Engineer: The target is a Nicotiana protein with a peptidase C1A papain C-terminal domain: MTTVGDQYVLRFPKIGISDWEYLEEYEVTDALDLEPVTTSIDVYPSLLTHHRMAVWYPRPVELPILVPGSDKIQRHALLLTGYGVDTFVIPFYIGKGAWTVDSWMNGYIRVCRDFVKFAAKIRGQVFWRV

The starting design is a 68-residue minibinder: MSIELEKSILVGQHEIEKEARRNGFSEEDILYLLRIYASLYIEAEETGKDVSATMTVNGRKVTIVIEN

Where does it sit?

Analyst: Its first helix lies against target Trp20, Ala77 and Leu79, its second helix meets target Lys14, and its second strand pairs with the target's backbone from Asp6 to Lys14. All structures and binding effects here are computed and would need experimental confirmation. Residues are the binder's unless I call them the target's.

Engineer: What about proline in place of Glu45, isoleucine in place of Val62 and tryptophan in place of Glu67?

Analyst: Glu45 and Glu67 form salt bridges with target Lys14 and Arg11, and Val62 touches target Tyr8. This step is predicted to diminish binding sharply, leaving no reliable pose. Lost charge pairs and proline's strain on a helix are plausible causes.

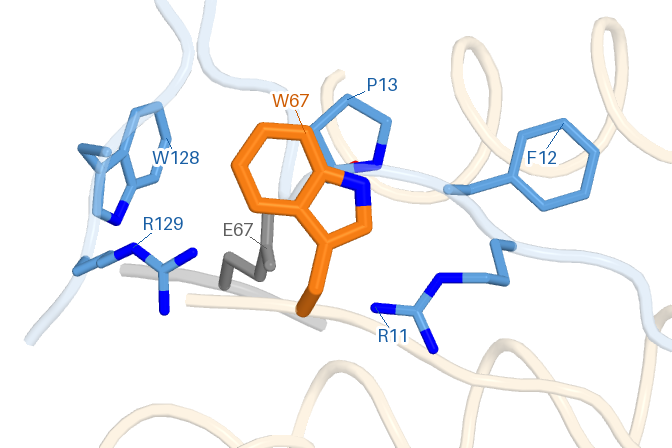
Tryptophan in place of Glu67 near target Arg11, with the old side chain gray, the new orange and the target blue. In every panel, a dashed line is a polar contact in that particular model; the discussion ignores those that don't recur across predictions.

Engineer: Arginine in place of Lys7, phenylalanine in place of Glu45 and alanine in place of Arg60?

Analyst: Lys7 touches target Trp20 and Thr38, Glu45 target Lys14, and Arg60 target Tyr8. The swaps are predicted to diminish binding greatly. The binder cannot be placed confidently, so the missing Glu45 charge is only a suspect.

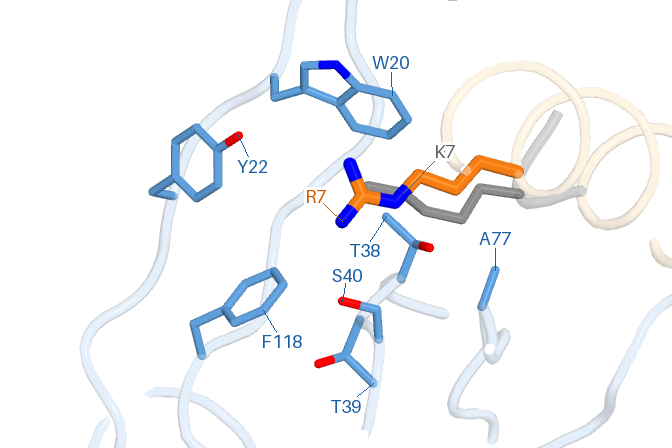
Arginine in place of Lys7, near target Trp20 and Thr38.

Engineer: Isoleucine in place of Glu15, tryptophan in place of Tyr37 and leucine in place of Tyr41?

Analyst: Glu15 grazes target Phe12, Tyr37 rests against it, and Tyr41 hydrogen-bonds to target Ile15's backbone. Binding is predicted to diminish steeply, with no dependable structure. Leucine's side chain cannot make that hydrogen bond, which may contribute.

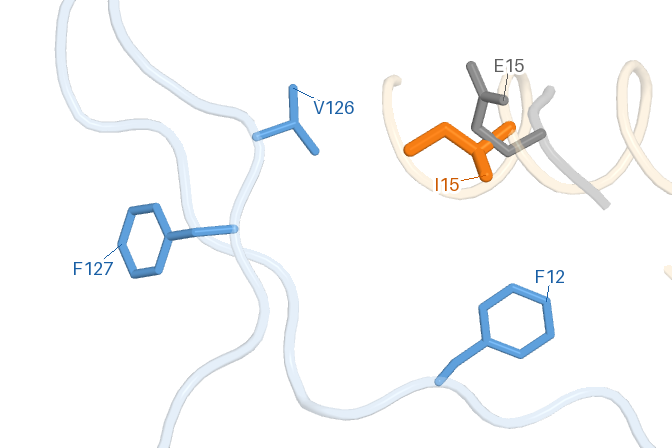
Isoleucine in place of Glu15, near target Phe12 and Phe127.

Engineer: Asparagine in place of Gln13, and aspartate in place of both Glu17 and Glu45?

Analyst: Gln13 brushes target Ala98, while the glutamates pair with target Lys96 and Lys14. Shortening all three is predicted to diminish binding severely. The pose is uncertain, but reduced reach could matter.

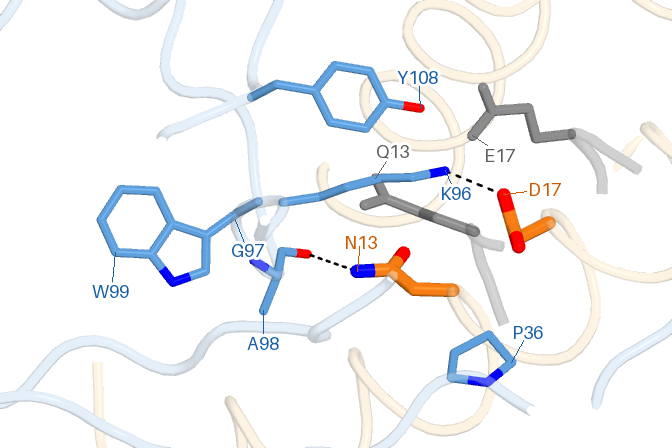
Aspartate in place of Glu17 and asparagine in place of Gln13, near target Lys96 and Ala98.

Engineer: Isoleucine in place of Leu10, glutamine in place of Glu45 and arginine in place of Lys61?

Analyst: Leu10 nestles among target Ala77, Leu78, Leu79, Gly97 and Ala98. Glu45 pairs with target Lys14, and Lys61 with the target's strand. This combination is predicted to diminish binding greatly. No clear pose emerges; altered branching and lost charge may both hurt.

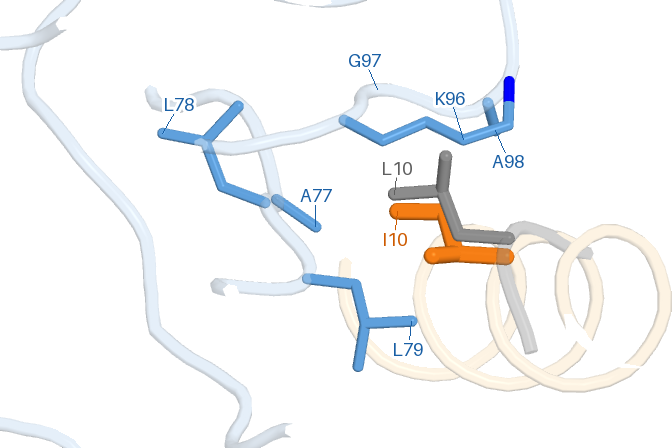
Isoleucine in place of Leu10, near target Ala77 and Leu79.

Engineer: Aspartate in place of Glu17, and tyrosine in place of both Phe25 and Val65?

Analyst: The originals meet target Lys96, Tyr8 and Arg11, respectively. These swaps are predicted to diminish binding sharply. Both tyrosines keep the old contacts, and Tyr65 adds target Val9, but Asp17 loses the salt bridge, a likely cost.

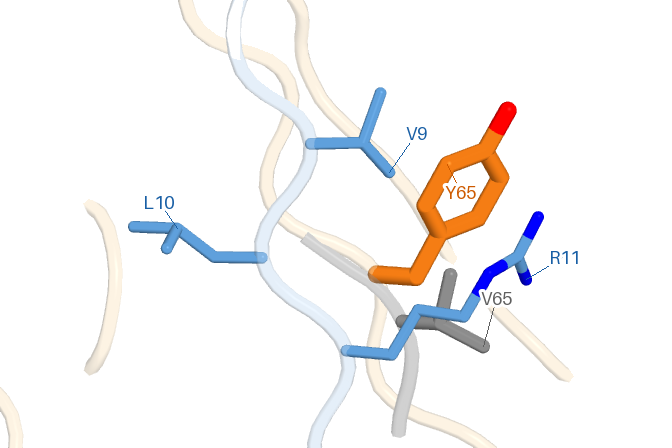
Tyrosine in place of Val65, near target Val9 and Arg11.

Engineer: Lysine in place of Met1, methionine in place of Asn23 and arginine in place of Glu45?

Analyst: Met1 touches target Trp99, Asn23 target Tyr8, and Glu45 target Lys14. Binding is predicted to diminish heavily, without a trustworthy pose. Arg45 might repel that lysine.

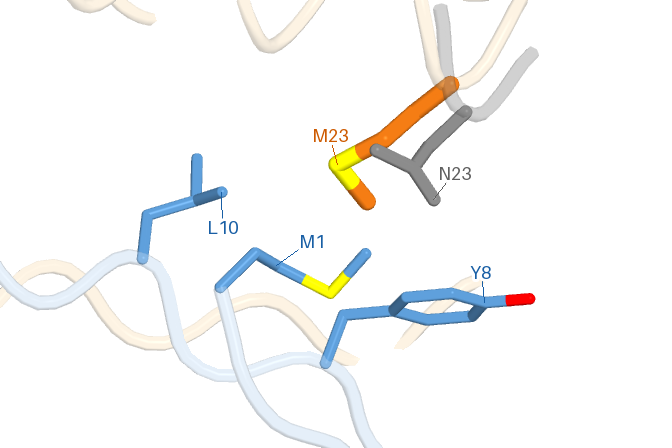
Methionine in place of Asn23, near target Tyr8.

Engineer: Glutamine in place of Glu6, arginine in place of Glu19 and isoleucine in place of Val65?

Analyst: The old residues touch target Ala77, Met1 and Arg11, in that order. Together the swaps are predicted to boost binding greatly, and this becomes the running best. Gln6 hydrogen-bonds to target Ala77's backbone, Arg19 also reaches target Leu10, and Ile65 preserves the strand pairing. The added contacts may explain the gain, though no swap is isolated.

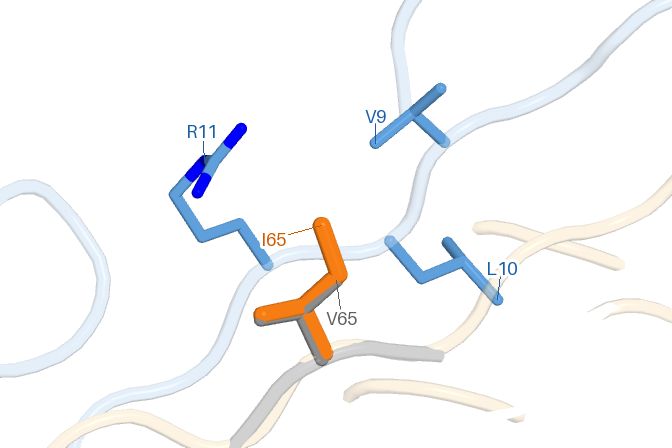
Isoleucine in place of Val65, near target Leu10 and Arg11.

Engineer: From there, glutamate in place of Arg19, alanine in place of Asn23 and aspartate in place of Glu45?

Analyst: Arg19 touches target Met1 and Leu10, Asn23 target Met1 and Tyr8, and Glu45 target Lys14. The step is predicted to diminish binding severely. Placement is unreliable, but reversing the charge at 19 or shortening Glu45 could be responsible.

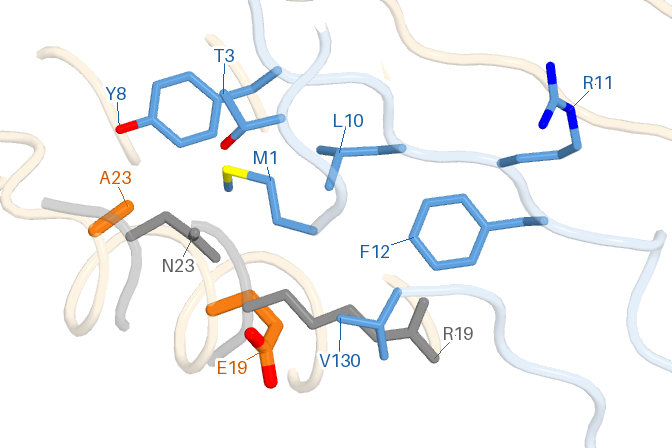
Glutamate in place of Arg19 and alanine in place of Asn23, near target Met1, Tyr8 and Leu10.

Engineer: Alanine in place of both Ser8 and Asn23, and arginine in place of Ser39?

Analyst: Ser8 touches target Ile15, Asn23 target Met1 and Tyr8, and Ser39 has no consistent partner. This set is predicted to boost binding, and all three join the running best. Ala8 and Ala23 retain target Ile15 and Tyr8, Arg39 remains unpartnered, and Leu31 gains target Val101. Alanine may help by steadying the first helix.

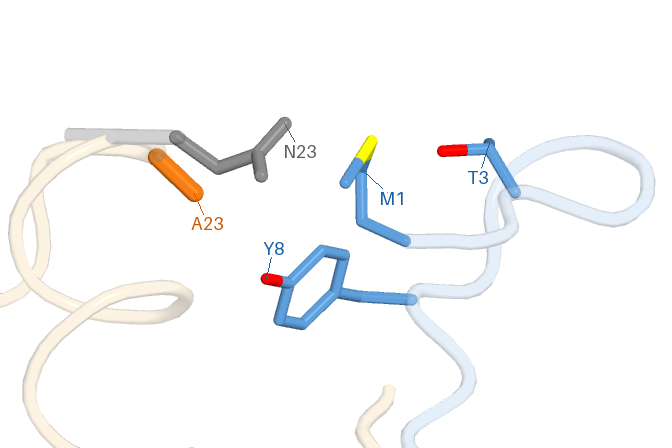
Alanine in place of Asn23, near target Met1 and Tyr8.

Engineer: Alanine in place of Met1, isoleucine in place of Gln6 and aspartate in place of Glu17?

Analyst: Those positions engage target Trp99, Ala77 and Lys96, respectively. The swaps are predicted to diminish binding. Ile6 still touches target Ala77 but without the hydrogen bond, and Ala1 and Asp17 lose steady contact. Any of these losses could count.

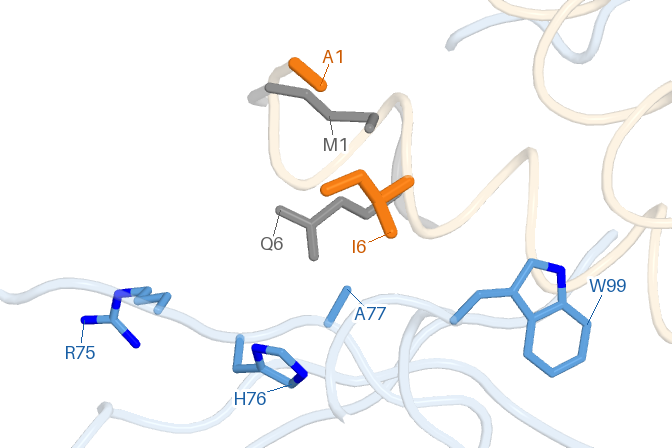
Isoleucine in place of Gln6 and alanine in place of Met1, near target Ala77 and Trp99.

Engineer: Threonine in place of Gln6, tryptophan in place of Val11 and tyrosine in place of Glu67?

Analyst: Gln6 bonds to target Ala77, Val11 sits against target Trp20, Ile122 and Phe127, and Glu67 pairs with target Arg11. Here binding is predicted to diminish. Trp11 contacts target Ile15 and Ile122, and Tyr67 spreads onto target Pro13. That apparently fails to offset losing the hydrogen bond at 6 and the salt bridge at 67.

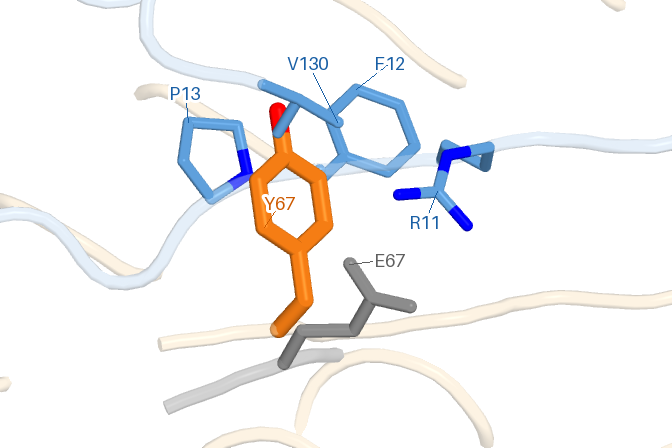
Tyrosine in place of Glu67, near target Arg11 and Pro13.

Engineer: Tryptophan in place of both Lys7 and His14, and isoleucine in place of Ala23?

Analyst: Lys7 meets target Trp20 and Thr38, His14 target Pro36 and Leu79, and Ala23 target Tyr8. Enlarging them is predicted to diminish binding sharply. Trp7 adds target Thr39, Ala77 and Phe118, but Val11 loses target Trp20 and Ile122, suggesting that the bulk displaces the helix.

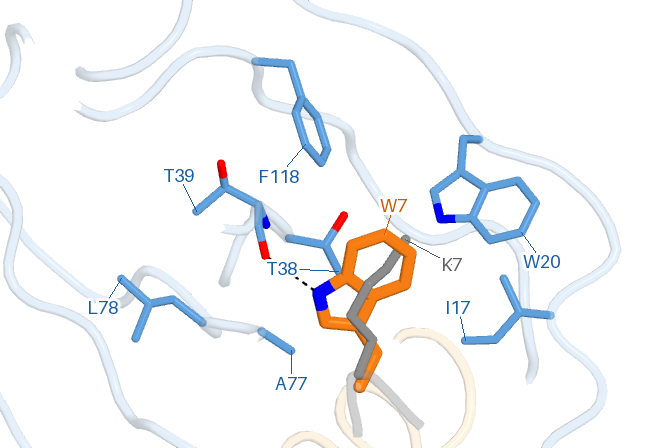
Tryptophan in place of Lys7, near target Trp20, Thr39 and Phe118.

Engineer: Histidine in place of both Leu10 and Asn68, and phenylalanine in place of Glu67?

Analyst: Leu10 occupies the patch around target Leu79, Glu67 pairs with target Arg11, and Asn68 hydrogen-bonds to target Lys14. This step is predicted to diminish binding greatly. No pose is convincing, though polar histidine probably suits that greasy patch poorly.

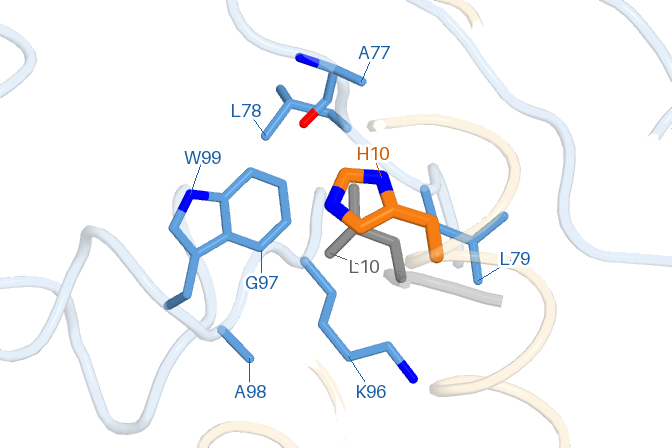
Histidine in place of Leu10, near target Leu78 and Leu79.

Engineer: Isoleucine in place of Glu4, glutamate in place of Gln6 and glutamine in place of Arg19?

Analyst: Glu4 skims target Trp20, Gln6 bonds to target Ala77, and Arg19 now hydrogen-bonds to target Tyr8 and the backbone of target Phe127. Binding is predicted to diminish steeply. Ile4 settles against target Trp20 and Glu6 keeps the hydrogen bond. Likelier causes are Gln19 lacking arginine's bonds and Glu17 losing its salt bridge.

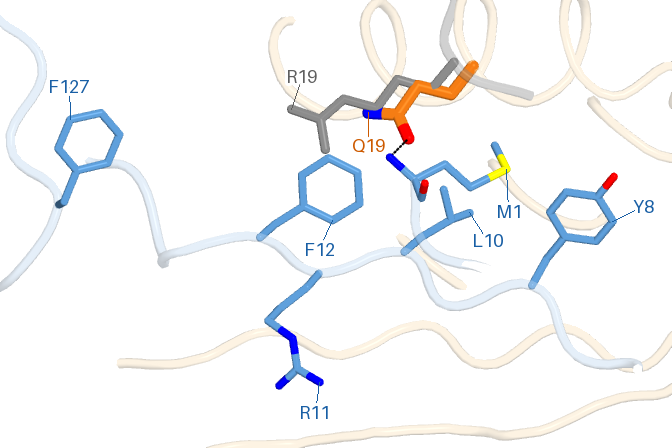
Glutamine in place of Arg19, near target Tyr8 and Phe127.

Engineer: Isoleucine in place of Leu10, lysine in place of Glu17 and aspartate in place of Glu45?

Analyst: Leu10 sits by target Leu79 and Gly97, and the glutamates pair with target Lys96 and Lys14. The trio is predicted to diminish binding severely. Ile10 loses target Gly97, while Asp45 keeps the salt bridge. Lys17 lies near target Lys96, so repulsion probably contributes.

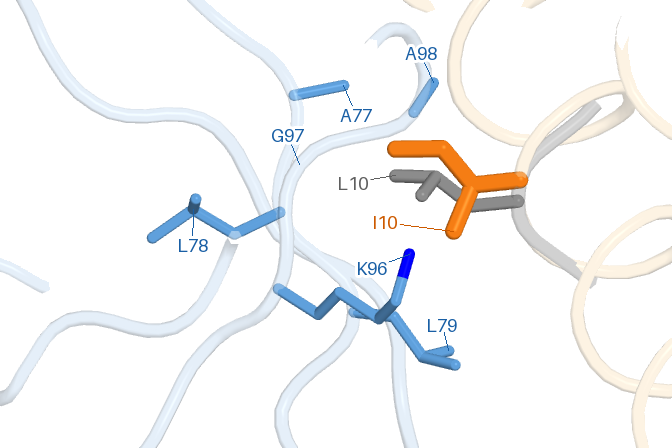
Isoleucine in place of Leu10, near target Leu79 and Gly97.

Engineer: Proline in place of Gln6, glutamine in place of Arg19 and leucine in place of Ile64?

Analyst: Gln6 bonds to target Ala77, Arg19 to target Tyr8 and Phe127, and Ile64 touches target Leu10. These swaps are predicted to diminish binding heavily. Leu64 keeps its contact, Gln19 bonds to target Met1 instead, and Pro6 hardly reaches target Ala77. Ile3 also loses contacts, so proline may distort the helix.

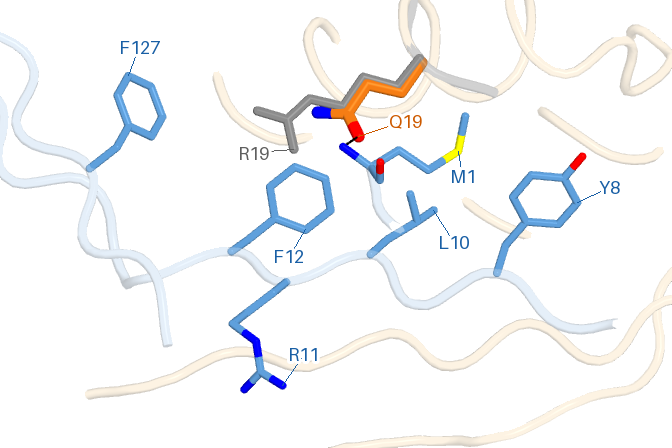
Glutamine in place of Arg19, near target Met1 and Phe127.

Engineer: Glutamine in place of Glu15, histidine in place of Lys61 and valine in place of Ile64?

Analyst: Glu15 lies against target Phe12 and Phe127, Lys61 against target Gln7, and Ile64 against target Leu10. The step is predicted to diminish binding greatly. His61 maintains strand pairing, but Gln15 moves to target Trp128 and Val64 to target Phe12. Ala8 and Val11 shed contacts, suggesting a shifted helix.

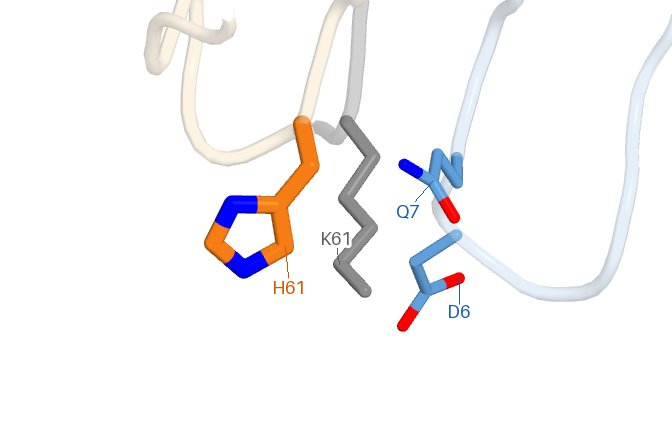
Histidine in place of Lys61, near target Asp6 and Gln7.

Engineer: Glutamine in place of Leu10, methionine in place of Gln13 and lysine in place of Tyr37?

Analyst: Leu10 covers the patch at target Leu79, Gln13 hydrogen-bonds to target Ala98's backbone, and Tyr37 touches target Phe12. Binding is predicted to diminish sharply, with the pose unresolved. Polar side chains facing nonpolar surfaces may be the cause.

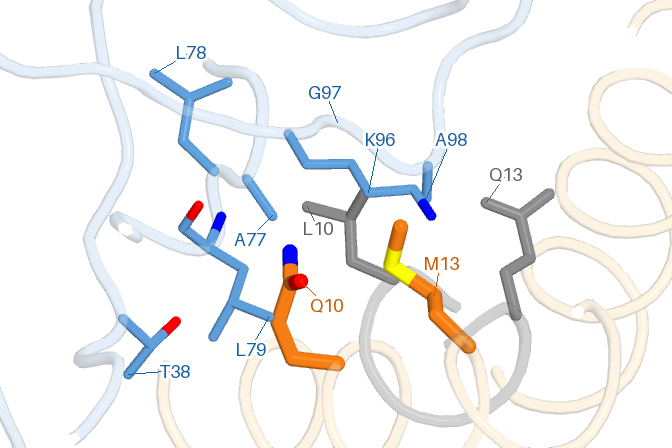
Glutamine in place of Leu10 and methionine in place of Gln13, near target Leu79 and Ala98.

Engineer: Which design comes out best?

Analyst: The one carrying Gln6, Ala8, Arg19, Ala23, Arg39 and Ile65: MSIELQKAILVGQHEIEKRARRAGFSEEDILYLLRIYARLYIEAEETGKDVSATMTVNGRKVTIIIEN

Together these swaps are predicted to boost binding greatly over the start, and the modelled interface is confident.

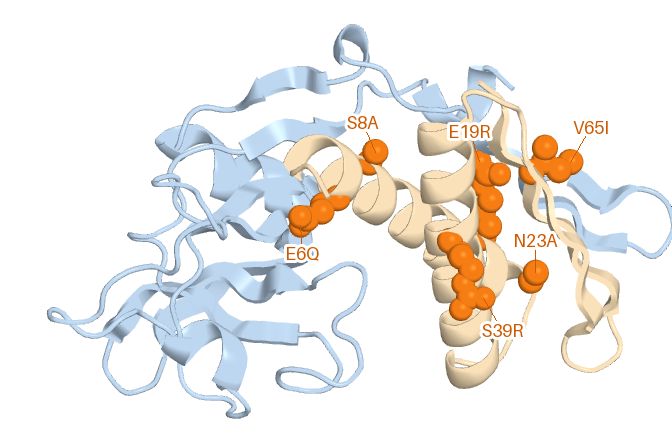
The final complex, with the target pale blue, the binder pale orange and changed side chains as orange spheres.

Engineer: What does this target want from a binder?

Analyst: Since the swaps come in groups, individual preferences are inferences. The predictions favor a first helix with nonpolar Leu10 against target Ala77 to Leu79, compact Val11 against target Trp20 and Ile122, and alanines at 8 and 23. They favor side chains that hydrogen-bond to the target's backbone, as Gln6, Gln13, Arg19 and Tyr41 do. Glutamates at 17, 45 and 67 match target Lys96, Lys14 and Arg11, while the strand from 61 to 67, including Ile65, pairs with the target's strand.

The predictions disfavor sets that put polar residues at 10, tryptophans along the first helix's contact face or proline in a helix, or that shorten, neutralize or reverse those glutamates. Extra contacts at one position seem of little use when neighboring residues lose theirs.